A lone tyrosine, set on a helix among leucines, was the most distinctive residue of this site on the KEOPS complex Pcc1-like subunit from a Thermoprotei archaeon. The binder was an antibody Fv, with heavy (HC) and light (LC) chains each numbered sequentially. Nothing was measured at the bench, so every structure and outcome here is a computed prediction.

Target: MHKVELAIEIPERKLLKSLYQSLQAECKAPVDRSGRNIVTVRIVNKNLLISITSKNISNLRAVTNTYLYLIYAALSTLEAVNKY

Starting Fv: VH: EVQLVESGAEVKKPGASVKVSCKASGYTSTAYYMHWVRQAPGQRLEWMGWILMAGGETKYSQKFQDRVTITRDTSASTAYMELSSLRSEDTAIYYCARSGSIPLPGGYNISLLFIGYWGQGTLVTVSS VL: QSALTQPASVSGSPGQSITISCTGTSSDVGLLILVSWFQQHPGKAPKLMLYDVSKRPSGVSSRFSGSKSGNTASLTISGLQAEDEADYYCSSLASNNRLVFGGGTKLTVL

The predicted pose of the binder on its target:
């Protein structure tokens, strides 16, 4: 099994909870029967911790990029809203 | 900029323990990993373990897991590595090394397990 | 059980290009995940030259480039200069979020 760990500090409690809930909704995608992809998302203090496990390196990279993109998009959207 | 400053050189006898400190500055987040890596004279780099500063979770090399303890004090932005039951072959330079991060919108950073920054190294000499 | 394999030494003349390989296995270190390259001059701490195979941190010359094919990652230094003479280490994630280093490569500039 191959694994990647990601850590990000988000001091703003509402943003942290909102991002956590969005990523948890994504994590509810069915784990394939081969156990290829398992994603867990945790909050520790003000930190969002994401663990991605896969039997296949290509899938690990694809899932990791998906989660990075989701985080990027969420933070970009918040930044744009706060501009006004 | 990130700076890592380690404690000074140590001379120890076989069977003793050593505790090396590493103070991080130039970074306000605790969402990073601190690695410990050693290098014996003329030899390769050896990864010993890491600690996640925020939560205190650790991972150890199989080689060192029975003798190494990595801890942190987040209020002091300091990590510690303690190696027990020292032997002469533990004579080495011990580096702390902070994980690298990728910038995100809004001034956030996401840390991964690759090493981004190195301390100056702490020489530990084990001799009778 | 695994290691990252690097050649013990590589040499080149000023202005030439050289490549240093880093080969893993598929069992635990053949992953080549988050491959990084470090330069270490004698008596100095290592310095990050590349991360995630090919990405350069700020302040690192574009003469340093990286690639990966199968189980082998490569560091290429173009326009070789005297100050490039150093030891070079690759690193990768291994199983269970552990890190592993290659054995190192001594680069000599002739």
């Amino acid at each position: 099994m191959h694994k990647v760990e990601l850590a990000i500090e988000i001091p703003e409690r509402k943003l942290l909870k909102s991002l956590y809930q969005s990523l948890q909704a994504e994590c509810k995608a069915p784990v394939d029967r081969s156990g290829r992809n398992i994603v867990t998302v945790r909050i520790v203090n003000k930190n969002l911790l994401i663990s991605i496990t896969s039997k296949n390196i290509s899938n690990l990279r694809a899932v990791t990029n998906t989660y990075l993109y989701l985080i990027y998009a969420a933070l970009s959207t918040l930044e744009a809203v706060n501009k006004y | 900029e990130v700076q890592l400053v380690e404690s000074g050189a140590e001379v120890k006898k076989p069977g003793a323990s050593v505790k090396v400190s590493c103070k991080a500055s130039g970074y306000t987040s605790t969402a990073y990993y601190m690695h410990w890596v050693r290098q014996a004279p003329g030899q390769r780099l050896e990864w010993m373990g890491w600690i996640l500063m925020a939560g205190g979770e650790t991972k150890y090399s199989q080689k060192f897991q029975d003798r190494v303890t990595i801890t942190r004090d987040t209020s002091a932005s300091t990590a510690y590595m303690e190696l027990s039951s020292l032997r002469s072959e533990d004579t080495a330079i011990y580096y702390c090394a902070r994980s690298g991060s990728i910038p995100l919108p809004g001034g956030y950073n996401i840390s991964l397990l690759f090493i981004g920054y190195w301390g100056q190294g702490t020489l530990v000499t084990v001799s009778s | 059980q695994s290691a990252l394999t690097q050649p013990a030494s590589v040499s080149g003349s000023p202005g030439q290009s050289i490549t240093i390989s880093c080969t893993g296995t598929s069992s635990d270190v053949g992953l080549l995940i988050l491959v990084s390259w470090f330069q270490q001059h004698p008596g100095k701490a290592p310095k990050l030259m590349l991360y995630d195979v090919s990405k350069r941190p700020s302040g690192v010359s574009s003469r340093f480039s990286g690639s990966k094919s199968g189980n082998t990652a490569s560091l290429t230094i173009s326009g070789l200069q005297a100050e490039d003479e150093a030891d070079y280490y690759c690193s990768s994630l291994a199983s269970n979020n552990r890190l592993v280093f290659g054995g190192g490569t001594k680069l000599t500039v002739l």

That tyrosine was target Tyr72. In the starting model, CDR-H3 covered it and reached across to the target's N-terminal strand, where HC Ser111 made a backbone hydrogen bond with Ala7. This Fv was the first working design.

## Mutant 1

The HC Glu57→Asn, LC Gly30→Glu mutant was predicted to lose affinity for the target. HC Glu57, in CDR-H2, had formed a salt bridge with target Arg42, whereas the neutral Asn only grazed target Glu5. LC Glu30, in CDR-L1, found no stable partner. Losing the charge pair was the likeliest cause, although the mutations were not separated.

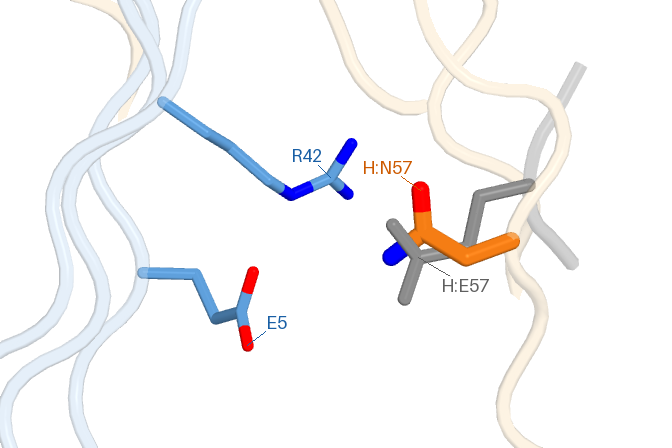
HC Glu57→Asn with target Glu5 and Arg42; close-ups show the old side chain in gray, the new one in orange and target residues in blue. Each close-up shows one of several predicted models, with close polar atoms joined by dashes; the text goes by what most predictions agree on, which may be fewer bonds.

## Mutant 2

For HC Gly55→Ile with HC Pro105→Thr, predicted affinity declined sharply. Ile55, in CDR-H2, added packing against target Val44 and Leu49. Thr105, in CDR-H3, kept proline's contacts with target Tyr72, Leu75 and Ser76 and added a hydrogen bond to Glu79. The gained contacts did not explain the drop. Glycine and proline both have unusual backbone preferences, so loop shape may have suffered.

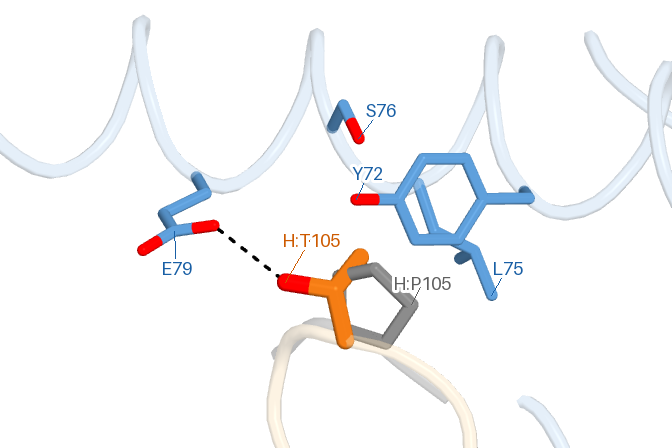
HC Pro105→Thr with target Tyr72, Leu75, Ser76 and Glu79.

## Mutant 3

The computed verdict on HC Glu57→Trp plus HC Asn109→Trp was detrimental. Trp57 lay against target Arg42 and Leu49, replacing the salt bridge with packing. Position 109, in CDR-H3, only skimmed target Ala7, Ile8 and Glu9 with either side chain. As in mutant 1, the acid facing Arg42 was gone, and a large ring apparently could not compensate.

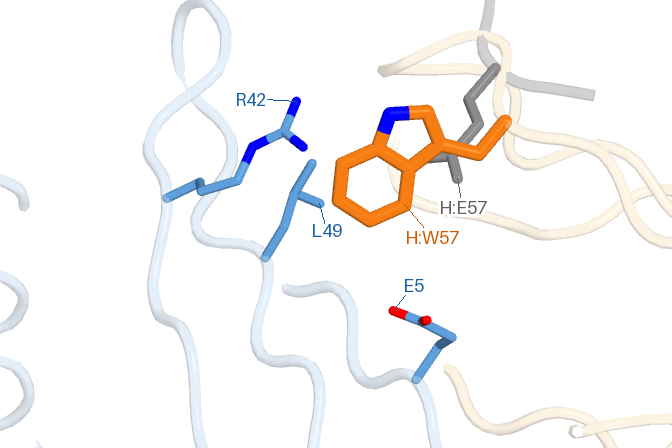
HC Glu57→Trp with target Glu5, Arg42 and Leu49.

## Mutant 4

With HC Pro105→Phe and LC Leu31→Asn, the binder's modelled hold was much weaker. Phe105 kept target Tyr72 and Ser76 and reached Glu79, but lost Leu75. LC Asn31, in CDR-L1, retained leucine's contacts with target His2 and Ile57 and added a hydrogen bond to His2. Another large loss without Pro105 suggested that its compact, rigid ring suited the helix, though the LC mutation may have contributed.

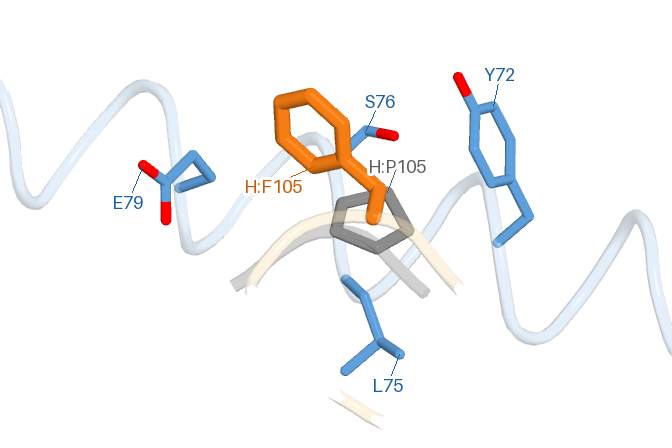
HC Pro105→Phe with target Tyr72, Leu75, Ser76 and Glu79.

## Mutant 5

Carrying HC Tyr108→Phe, the binder formed a weaker predicted interaction than the working design. This CDR-H3 tyrosine had packed against target Ile8, Ile10, Glu12, Leu15 and Leu75, and hydrogen-bonded to Glu12. Phe kept Ile10, Leu15 and Leu75 but lost the rest. Only a hydroxyl had been removed, so that group probably anchored the ring at the polar rim of a hydrophobic patch.

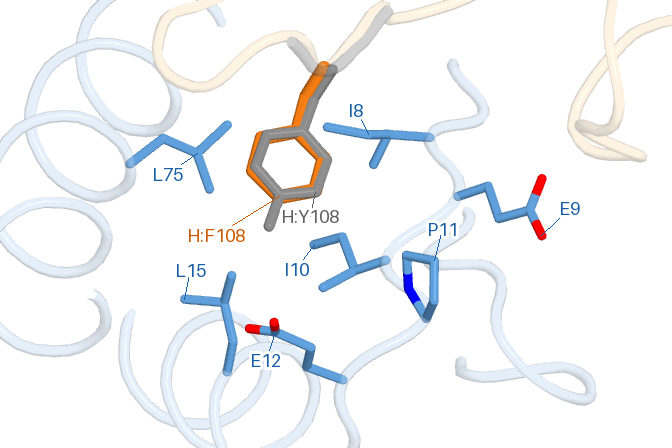
HC Tyr108→Phe with target Ile8 through Glu12, Leu15 and Leu75.

## Mutant 6

The HC Asn109→Lys, LC Leu34→Tyr mutant was expected to gain affinity, and it became the working design. HC Lys109 stayed as peripheral as Asn had been. In CDR-L1, Leu34 had made no lasting contact, while the longer Tyr reached target Val4. That new packing was a plausible source of the gain, but a lysine near the target's acidic strand could also have helped.

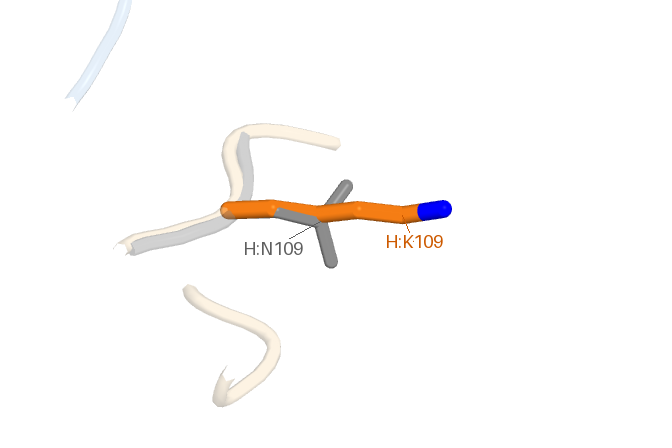
HC Asn109→Lys, with no target residue close enough to be drawn.

## Mutant 7

For HC Ala31→Ser with HC Tyr108→Phe, computed affinity fell steeply. Ser31, in CDR-H1, kept alanine's packing on target Ala7, Ile8 and Glu9, and gained hydrogen bonds to the Glu9 backbone and, through its own backbone, to Asn47. Phe108 again lost target Glu12. The drop exceeded that of mutant 5, hinting that a polar group at HC 31 carried its own cost, although the backgrounds differed.

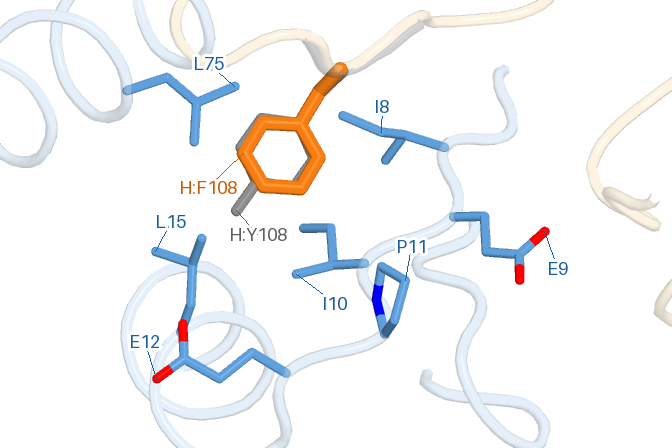
HC Tyr108→Phe with target Ile8 through Glu12, Leu15 and Leu75.

## Mutant 8

LC Tyr34→Val came out as detrimental in the prediction. Tyr had packed against target Val4, whereas the short, branched Val merely brushed Arg61. This single mutation showed that the model preferred Tyr here, probably for its reach. It supported a role for Tyr34 in mutant 6 without settling what HC Lys109 added.

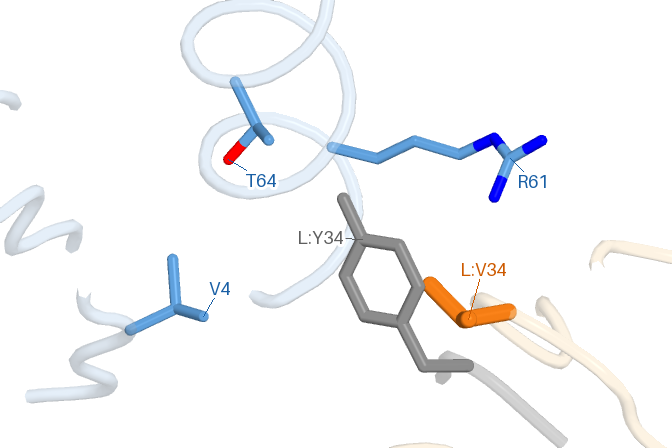
LC Tyr34→Val with target Val4, Arg61 and Thr64.

## Mutant 9

In the HC Ile110→Leu, LC Asp52→Gln mutant, the predicted grip was weaker. Ile110, in CDR-H3, had bridged target Leu6 and Ile8 on the strand and Leu68 on the helix. Leu lost Leu68, and neighbouring HC Leu112 slipped off target Leu6. In CDR-L2, Gln52 gave up aspartate's salt bridge with target Arg61. Either the altered branching or the missing charge could have been responsible.

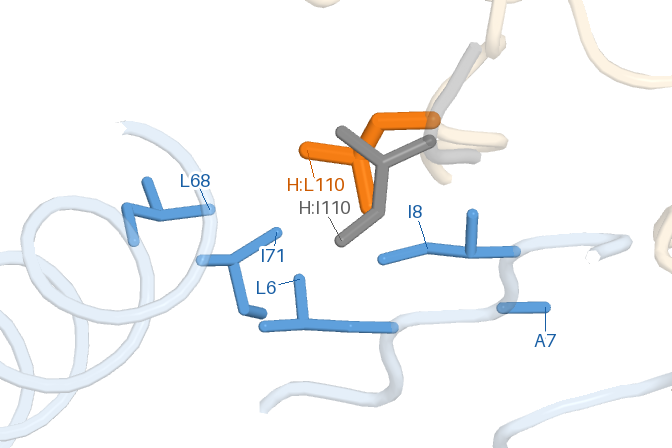
HC Ile110→Leu with target Leu6, Ala7, Ile8, Leu68 and Ile71.

## Mutant 10

Carrying HC Leu104→Phe and HC Ser111→Asp, the binder had a far weaker computed interaction than the working design. Leu104 had rested on target Tyr72 and Leu75, and Ser111 had paired backbones with target Ala7. The mutant could not be placed reliably, so its contacts were unknown. A bulkier ring against the helix or an acid beside the acidic strand might each have disrupted CDR-H3.

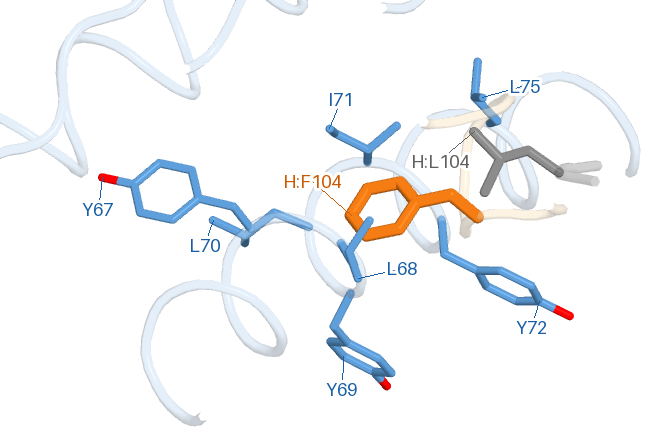
HC Leu104→Phe, laid onto the earlier design's pose, with target Tyr67 through Tyr72 and Leu75.

## Mutant 11

The HC Leu52→Pro, HC Tyr108→Gln mutant was predicted to lose much of its affinity. Leu52, in CDR-H2, had packed against target Leu49, and Tyr108 had covered the hydrophobic patch beside target Glu12. Again, no trustworthy binding geometry emerged. Gln can hydrogen-bond but lacks a ring to cover that patch, and proline may have distorted CDR-H2.

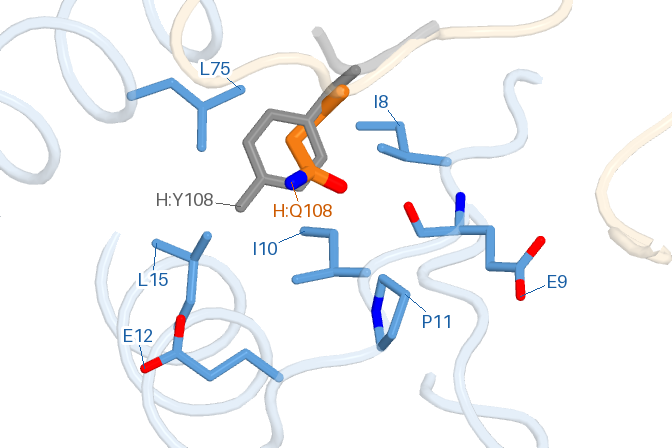
HC Tyr108→Gln with target Ile8 through Glu12, Leu15 and Leu75.

## Mutant 12

For HC Glu57→Asp, modelled affinity improved, and the mutation was carried forward. In the working design from mutant 6, Glu57 no longer paired with target Arg42 and instead sat near target Glu5, a like charge. Asp restored the Arg42 salt bridge. Being one methylene shorter, it presumably held its charge by the arginine and away from the repelling acid.

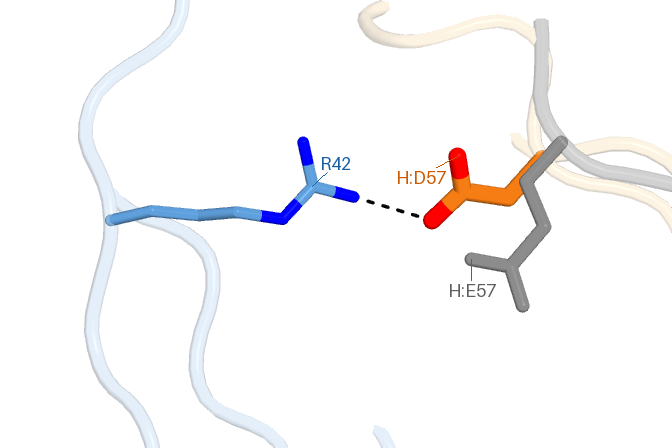
HC Glu57→Asp with target Arg42.

## Mutant 13

The predicted verdict on HC Asp57→Trp plus HC Leu112→Phe was strongly detrimental. Trp57 traded the salt bridge for packing on target Arg42, Val44 and Leu49. Phe112, in CDR-H3, kept target Leu6 and added Thr64 and Leu68. Meanwhile, HC Tyr33 lost target Glu5 and Ala7, and HC Leu113 lost Glu5. Besides removing a charge pair, the added bulk may have pushed the binder away from the strand.

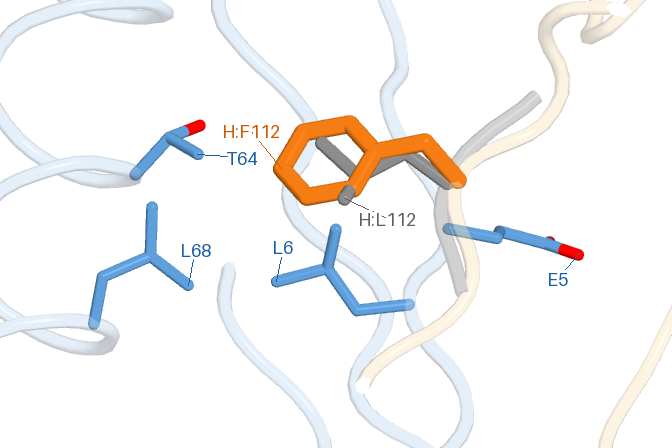
HC Leu112→Phe with target Glu5, Leu6, Thr64 and Leu68.

## Mutant 14

With HC Tyr33→Phe and HC Gly106→Leu, the binder's computed hold was stronger, making this the working design. Phe33, in CDR-H1, kept tyrosine's packing on target Glu5 and Ala7. In CDR-H3, Gly106 had hardly reached target Glu79, while Leu packed against both Leu78 and Glu79. Elsewhere, LC Tyr34 gained target Arg61 and HC Ser29 lost its hydrogen bond to target Glu9. Wider coverage of the helix was a reasonable explanation, but neither mutation was tested alone.

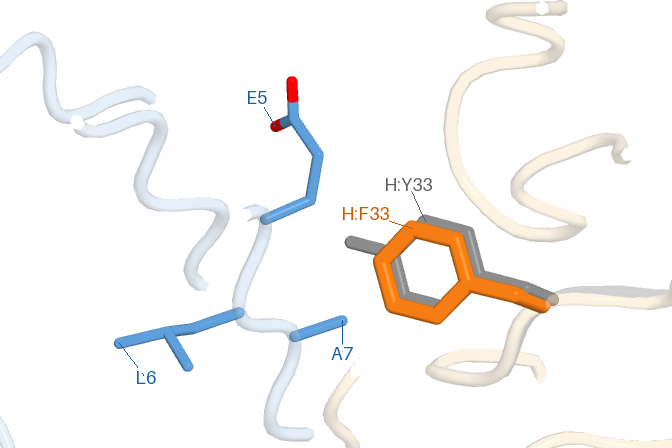
HC Tyr33→Phe with target Glu5, Leu6 and Ala7.

## Mutant 15

Carrying HC Ser111→Glu, the binder made a weaker predicted interaction than the working design. Glu kept the backbone hydrogen bond with target Ala7 and added packing on it, so the contacts did not account for the loss. An acid near target Glu5 and Glu9 may have been unwelcome, which would also fit the Asp in mutant 10.

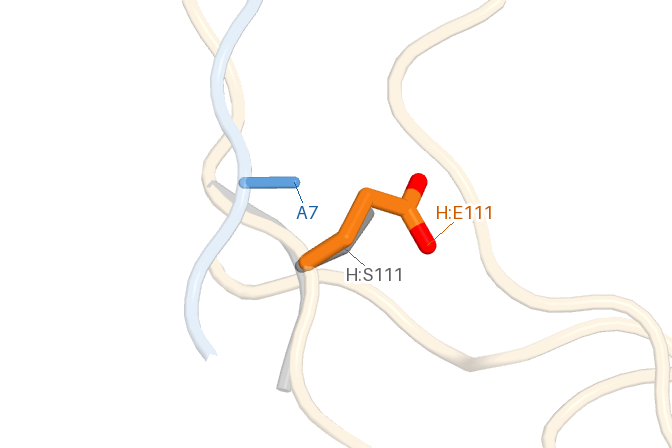
HC Ser111→Glu with target Ala7.

## Mutant 16

The HC Ala31→Val, HC Pro105→Arg mutant was expected to lose affinity by a wide margin. Val31 added target Asn47 to alanine's contacts, but HC Thr30 lost its hydrogen bond to that residue. Arg105 gained a hydrogen bond to target Ser76 and a salt bridge with Glu79, yet left Leu75. LC contacts with target Met1 and Arg61 also disappeared. Crowding at HC 31 or loss of the rigid proline may have shifted the fit.

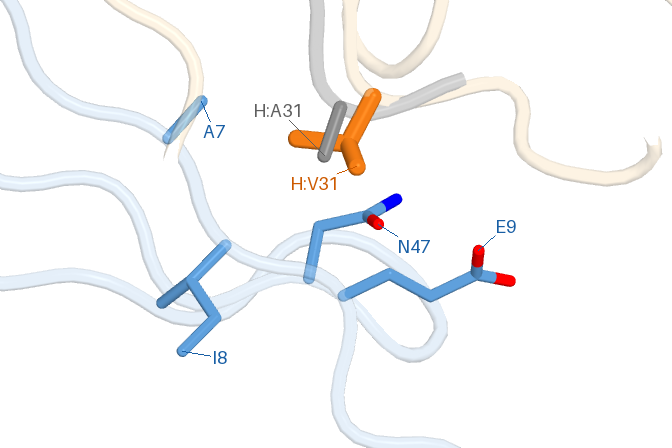
HC Ala31→Val with target Ala7, Ile8, Glu9 and Asn47.

## Mutant 17

For LC Gly30→Asp with LC Asn96→Gly, predicted affinity held about steady, and the working design was kept. Asp30 packed against target Ile57, which glycine had only grazed. Gly96, in CDR-L3, lost the backbone hydrogen bond to target Met1, and LC Tyr34 lost target Arg61. These contacts either mattered little or offset one another.

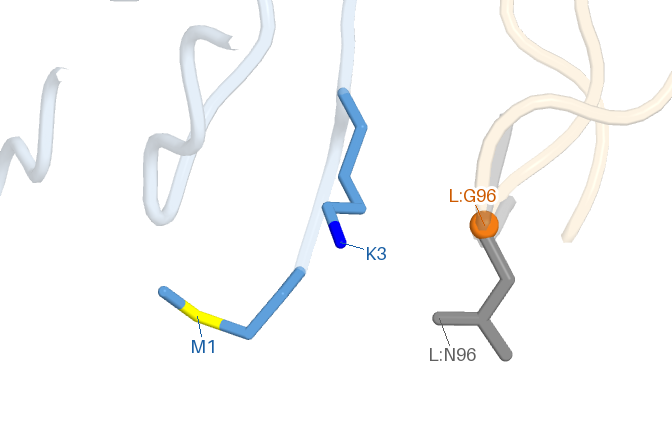
LC Asn96→Gly with target Met1 and Lys3.

## What the predictions favored

The best design was mutant 14, predicted to bind far better than the start. It carried HC Tyr33→Phe, Glu57→Asp, Gly106→Leu and Asn109→Lys, plus LC Leu34→Tyr.

Final Fv: VH: EVQLVESGAEVKKPGASVKVSCKASGYTSTAYFMHWVRQAPGQRLEWMGWILMAGGDTKYSQKFQDRVTITRDTSASTAYMELSSLRSEDTAIYYCARSGSIPLPLGYKISLLFIGYWGQGTLVTVSS VL: QSALTQPASVSGSPGQSITISCTGTSSDVGLLIYVSWFQQHPGKAPKLMLYDVSKRPSGVSSRFSGSKSGNTASLTISGLQAEDEADYYCSSLASNNRLVFGGGTKLTVL

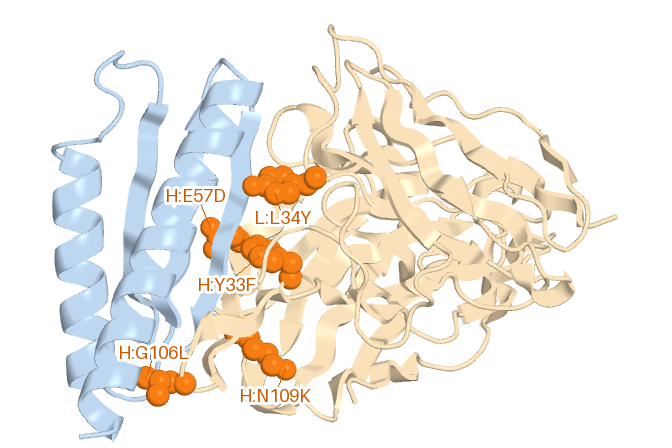
The final complex, with the target in pale blue, the binder in pale orange and side chains differing from the start as orange spheres.

The predictions favored a largely hydrophobic CDR-H3. HC Leu104, Pro105 and Leu106 covered the target helix from Tyr72 to Glu79, while HC Ile110 and Leu112 met target Leu6. HC 108 needed both a ring for target Ile10, Leu15 and Leu75 and a hydroxyl for Glu12. Along the strand, the models favored small, uncharged residues at HC 31 and 111, with an aromatic at HC 33.

Around that core, they favored a short acid at HC 57 for target Arg42 and Tyr over Val at LC 34. LC Asp52, paired with target Arg61, also looked worth keeping.

The changes to avoid were removing those acids, replacing HC Tyr108 and putting an acid at HC 111. Every mutant lacking HC Pro105 also fared much worse in the models, though each carried a second mutation. Extra contacts often accompanied weaker predicted binding, so they were a poor reason to give up a side chain that already fitted.